The target is the scytalone dehydratase-like domain-containing protein from leotiomyceta.

Target sequence: MVAPKQPAPEDVIGCQAAMFEWAESYDTKDWDRFLRNAAPTLHIDYRAFMDKYWEAIPREEFIEMVKDPGFLGNPRVKSQHFVGVSKFEQEAEDYIIGTHQMRVTHQRYKDDDLTEVQRRGHASGNSTVHYRKIDGIWKWAGLLPGIRWKEHEFDKIFYTYD

Starting nanobody, numbered sequentially rather than by an antibody scheme: DVQLQASGGGSVQAGGSLRLSCVASQNVSNFFRIGWYRQVPGSQRERVALINFKIPYYAGSVEGRFTISRDNAKNSIYLQMNNLKPEDSAVYYCRAKDSGDYWGQGTQVTVSS

All structures here were modelled, so read every binding effect as a prediction, not a measurement.

The first candidate, K54F in the binder's CDR2, was predicted to bind far more loosely than the parent sequence. The lysine had formed a salt bridge with target D51, hydrogen-bonded to the backbone of target R47 and lain against A48, F49 and M50. Phenylalanine can make neither polar interaction, which may be why the complex could no longer be modelled reliably.

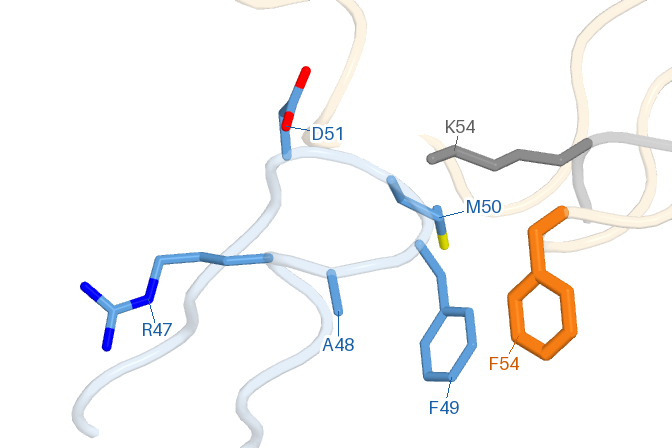
K54F beside target R47, A48, F49, M50 and D51, with the old side chain gray, the new one orange and target residues blue. In every panel, a dashed line is a polar contact in that particular model; the description keeps to bonds found in a majority of the models.

For F32N in CDR1, predicted binding deteriorated sharply. The ring had rested against target M50, M65 and D68, and the candidate had no dependable placement. A small polar amide is probably a poor cover for methionines.

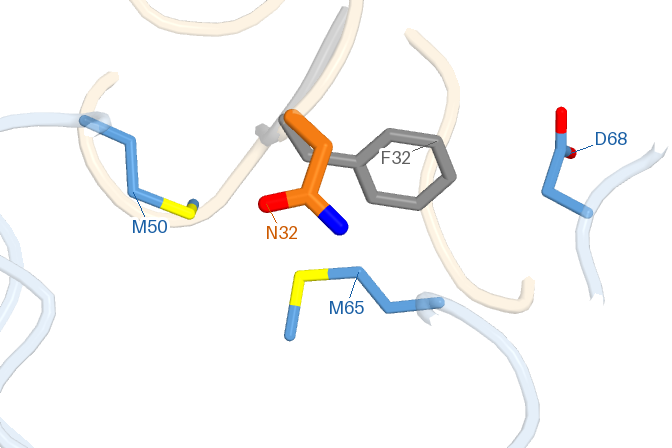
F32N overlaid on the parent's pose, near target M50, M65 and D68.

With F53L in CDR2 and S99R in CDR3, modelled association was strongly disfavored. Binder F53 had nestled among target M50, M65 and F71, while S99 had touched target E64. Leucine might underfill the hydrophobic site, but with both edits together and the binding mode uncertain, neither could be singled out.

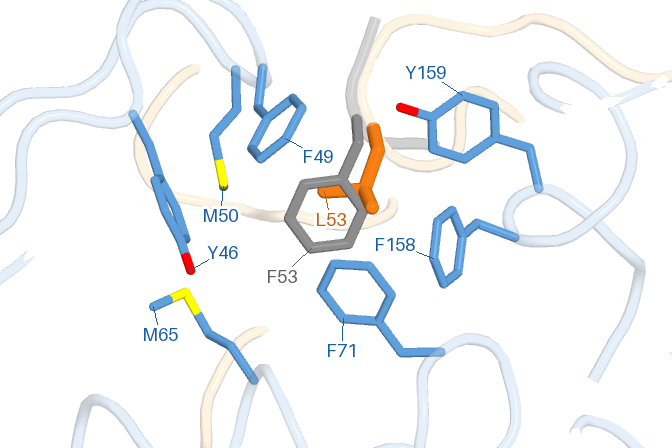
F53L among target Y46, F49, M50, M65, F71, F158 and Y159.

After R33T in CDR1 and K54G, the binder was expected to bind much more loosely. R33 had made a salt bridge with target D68 and a hydrogen bond to the G70 backbone, and K54 had paired with target D51. No clear complex emerged, plausibly because both positive charges were gone.

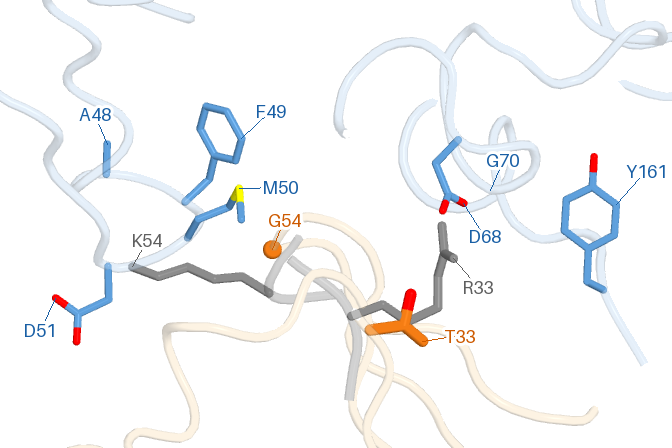
K54G and R33T near target A48, F49, M50, D51, D68, G70 and Y161.

Y57H in CDR2 was computed to be favorable. Histidine kept the tyrosine's contact with target Y159 but gave up its hydrogen bond to the target D155 backbone. Binder L50 also reached Y159, while binder R47 lost a hydrogen bond to the target T160 backbone. The smaller ring may have let CDR2 settle around Y159. This candidate became the parent sequence.

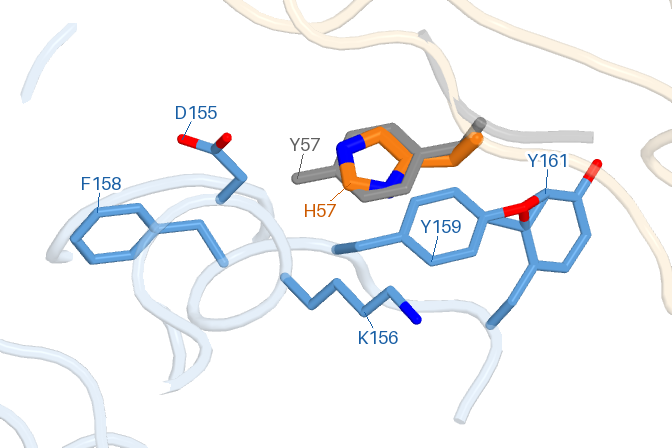
Y57H beside target D155, K156, F158, Y159 and Y161.

N52F and A59M in CDR2, plus D98Q in CDR3, gave predicted binding equivalent to the parent's. Position 52 traded a hydrogen bond to the target G70 backbone for aromatic contact with F71 and F158, and binder F53 reached target Y46 and F49. M59 and Q98 only grazed the target. Binder R47 regained its bond to T160 but left Y161, and R33 lost its salt bridge to D68. Gains and losses seemingly cancelled, and the parent stayed.

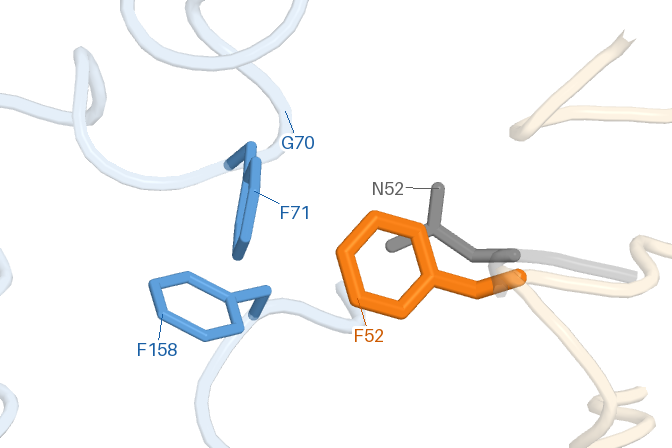
N52F beside target G70, F71 and F158.

For F32H with the CDR2 edits L50W and I55Y, modelled binding fell steeply. The original residues had contacted the target's M50/M65 patch, Y159 and D155, respectively. No trustworthy arrangement was found. A more polar ring at 32 or crowding from the larger CDR2 residues could have been responsible.

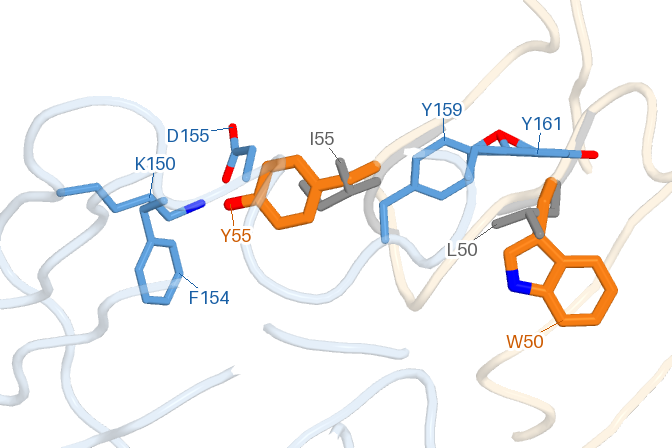
I55Y and L50W overlaid on the parent's pose, near target K150, F154, D155, Y159 and Y161.

For the binder carrying R33F alone, predicted association was heavily disfavored, and its position on the target was uncertain. The edit removed the charge that paired with target D68, apparently with nothing to compensate in this parent.

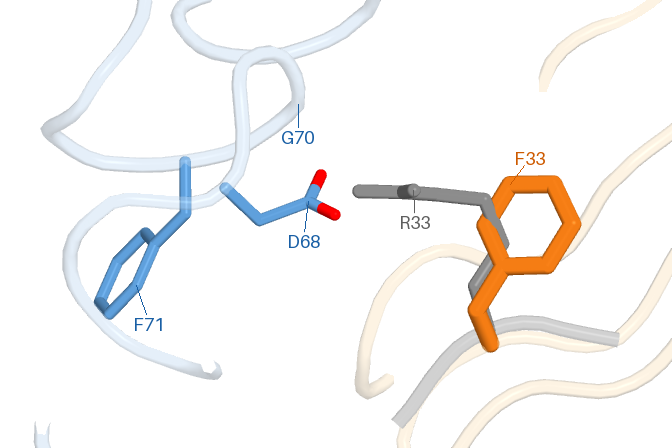
R33F overlaid on the parent's pose, near target D68, G70 and F71.

After F31L in CDR1 and H57S and Y58F in CDR2, the binder was expected to hold far more weakly, with no settled binding mode. F31 and Y58 had only brushed target M50 and Y161, whereas H57 had leaned on target Y159. That made the lost histidine ring a suspect, though an unproven one.

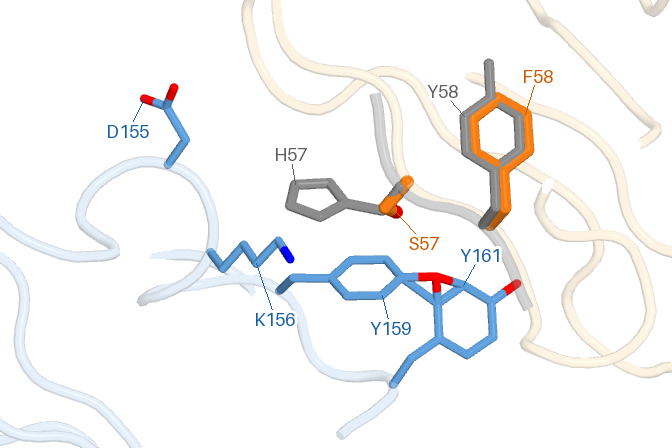
H57S and Y58F overlaid on the parent's pose, near target D155, K156, Y159 and Y161.

A59M alone had essentially no predicted effect. Like alanine, methionine merely skimmed target Y161, although binder H57 picked up contact with that ring. The edit was not kept.

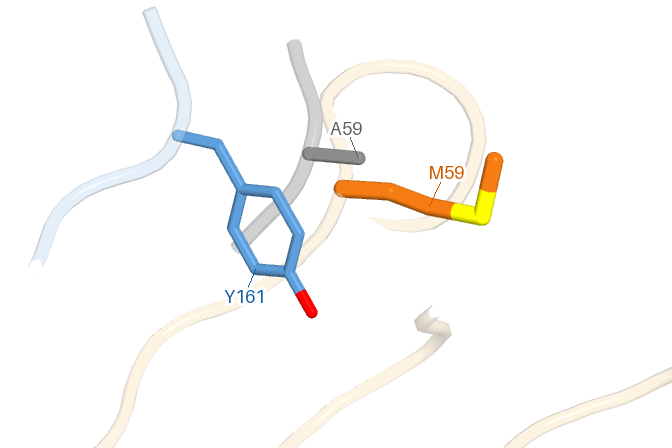
A59M beside target Y161.

K97H in CDR3 produced much looser modelled binding than the parent sequence. The salt bridge to target D68 dwindled to a glancing contact, and binder L50 left target Y159, though binder R47 recovered its bond to T160. Histidine is shorter and mostly neutral, so D68 probably needed lysine's reach and charge.

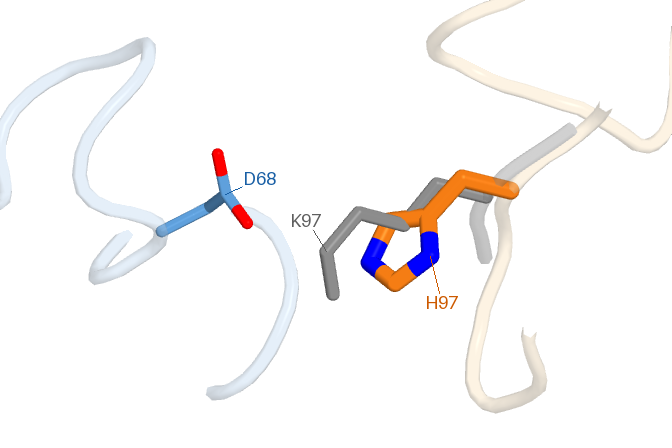
K97H beside target D68.

With S99Y, predicted binding held steady. Tyrosine lay against target E61 and E64, which serine had only just reached in this parent. Extra contact with these polar helix residues evidently added little, and serine stayed.

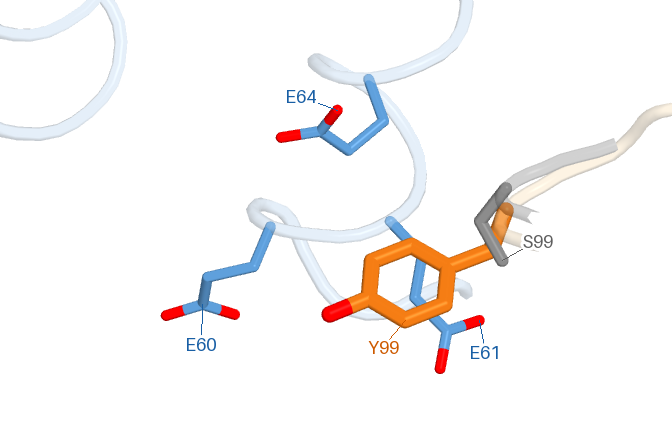
S99Y near target E60, E61 and E64.

With R33T, N52F and H57N together, computed association was disfavored relative to the parent. T33 touched target Y159 instead of pairing with D68, F52 met target F71, F158 and Y159, and N57 stayed against Y159 and bonded to its backbone. Binder F53 gained target Y46 and F49, but binder N72 lost its hydrogen bond to target D51. The small residues at 33 and 57 may have covered Y159 too poorly to repay the losses.

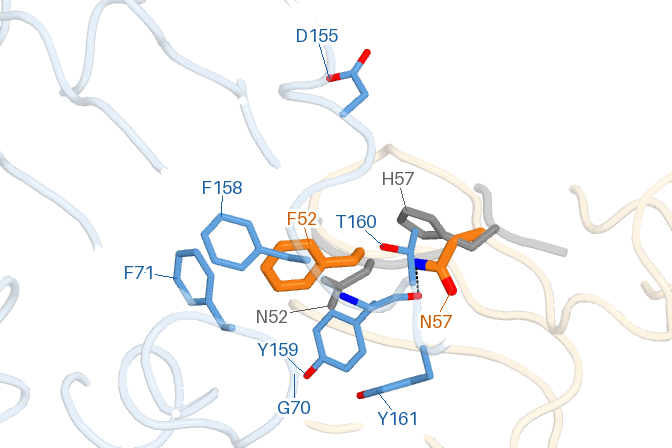
N52F and H57N near target G70, F71, D155, F158, Y159, T160 and Y161.

After R33F, its neighbor I34V and N52F, the binder was predicted to bind more tightly. F33 exchanged the D68 salt bridge for contact with target Y159, and F52 gathered target F71, F158 and Y159. Binder F53 extended to target Y46 and F49, and H57 bonded to the target F158 backbone, while K54 lost its bond to target R47 and some nearby contact. Position 34 had no consistent contact before or after. Since R33F alone had fared badly, the two phenylalanines plausibly worked as a pair, though valine's share was not isolated. All three edits were carried forward.

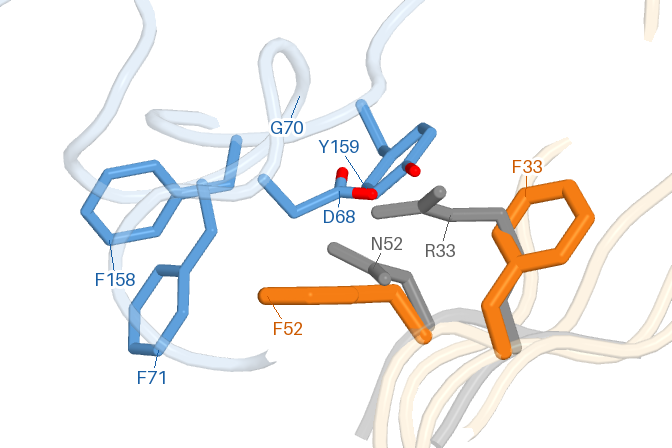
N52F and R33F near target D68, G70, F71, F158 and Y159.

The CDR2 edits F53K, I55T and H57N were computed to be very unfavorable, leaving no credible complex. Binder F53 had been surrounded by target Y46, F49, M50, M65 and F71, I55 had touched D155, and H57 had run along F158 through Y161. Putting a charge in the hydrophobic site at 53 was the likeliest problem, but it was not tested separately.

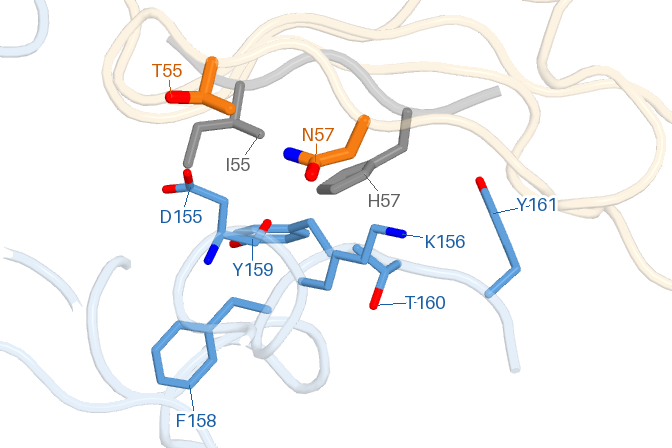
H57N and I55T near target D155, K156, F158, Y159, T160 and Y161.

F33Y with A59Y produced far looser predicted binding. The old side chains had sat against target Y159 and Y161, respectively. The added hydroxyl at 33 or the bulky ring at 59 may not have fitted, but the model was too uncertain to tell.

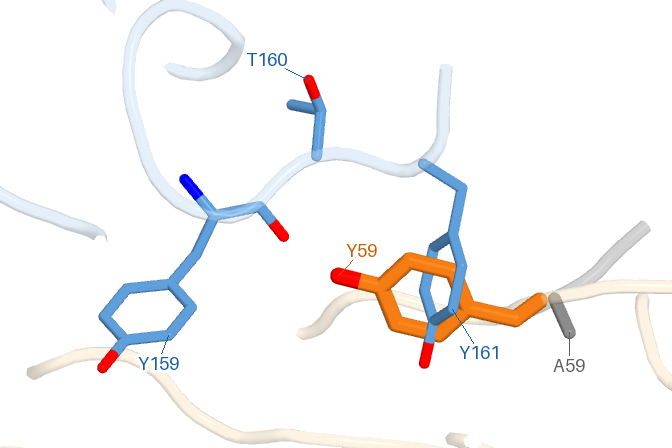
A59Y overlaid on the parent's pose, near target Y159, T160 and Y161.

For A59M with D98Q, modelled binding improved. M59 contacted target Y161, as alanine had in this parent, and position 98 remained without a lasting contact, so the contacts did not explain the gain. A59M alone had been neutral in an earlier parent, leaving the credit unresolved. This candidate became the parent sequence.

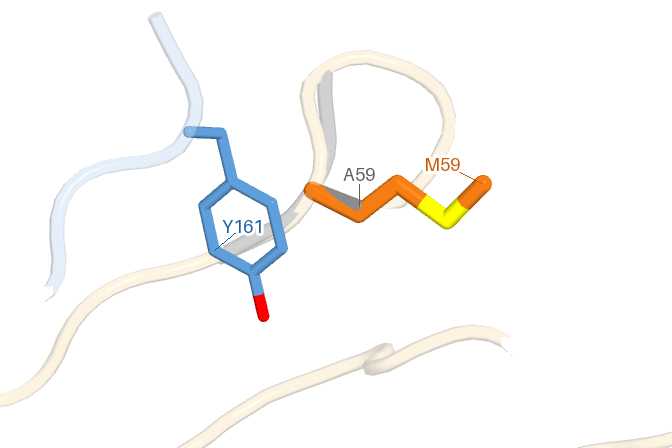
A59M beside target Y161.

For the binder carrying F33N, predicted association was strongly disfavored. Asparagine still touched target Y159 and even hydrogen-bonded to it. Binder R47 gained a hydrogen bond to target Y161, while L50 lost contact with that residue. The new polar bonds apparently could not replace the ring's nonpolar surface.

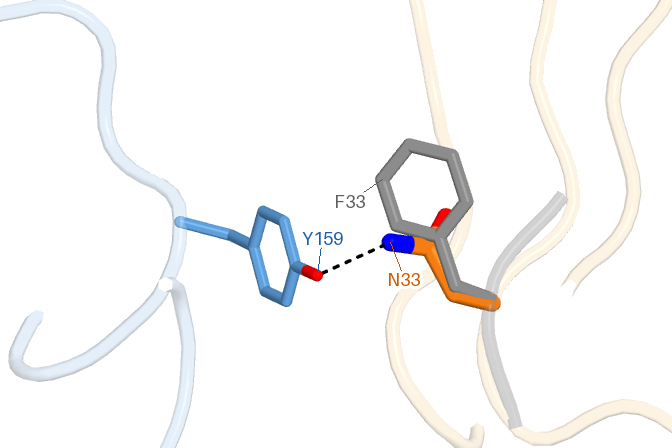
F33N beside target Y159.

The best design overall carried R33F, I34V, N52F, Y57H, A59M and D98Q. It had a confidently modelled interface and was predicted to bind far better than the starting nanobody.

Final sequence: DVQLQASGGGSVQAGGSLRLSCVASQNVSNFFFVGWYRQVPGSQRERVALIFFKIPHYMGSVEGRFTISRDNAKNSIYLQMNNLKPEDSAVYYCRAKQSGDYWGQGTQVTVSS

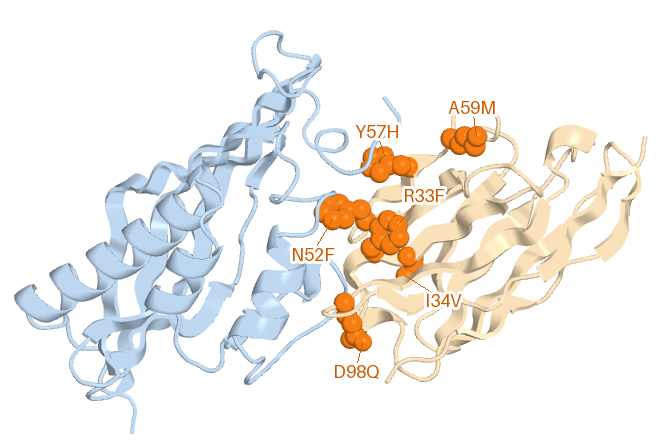
The final complex, with the target pale blue, the binder pale orange and side chains that differ from the start as orange spheres.

Against this target, the predictions favor an aromatic core. Binder F32 and F53 cover target M50 and M65, with F53 also reaching Y46, F49 and F71. Phenylalanines at 33 and 52, introduced together, meet target Y159, and F52 also bridges F71 and F158. Along the target's Y159 to Y161 loop, the models favor histidine over tyrosine at binder 57 and accommodate L50 and M59, with backbone hydrogen bonds from binder framework residues 47 to 49. The acidic target residues D51 and D68 are best served by the lysines at binder 54 and 97.

The predictions argue against removing either lysine, putting asparagine at 32 or in place of F33, or giving up R33 without a compensating change nearby. Candidates that replaced F53, shrank H57 or added bulky rings at 50, 55 or 59 also fared poorly, though always alongside other edits. Enlarging position 99 to tyrosine brought more contact but no predicted gain.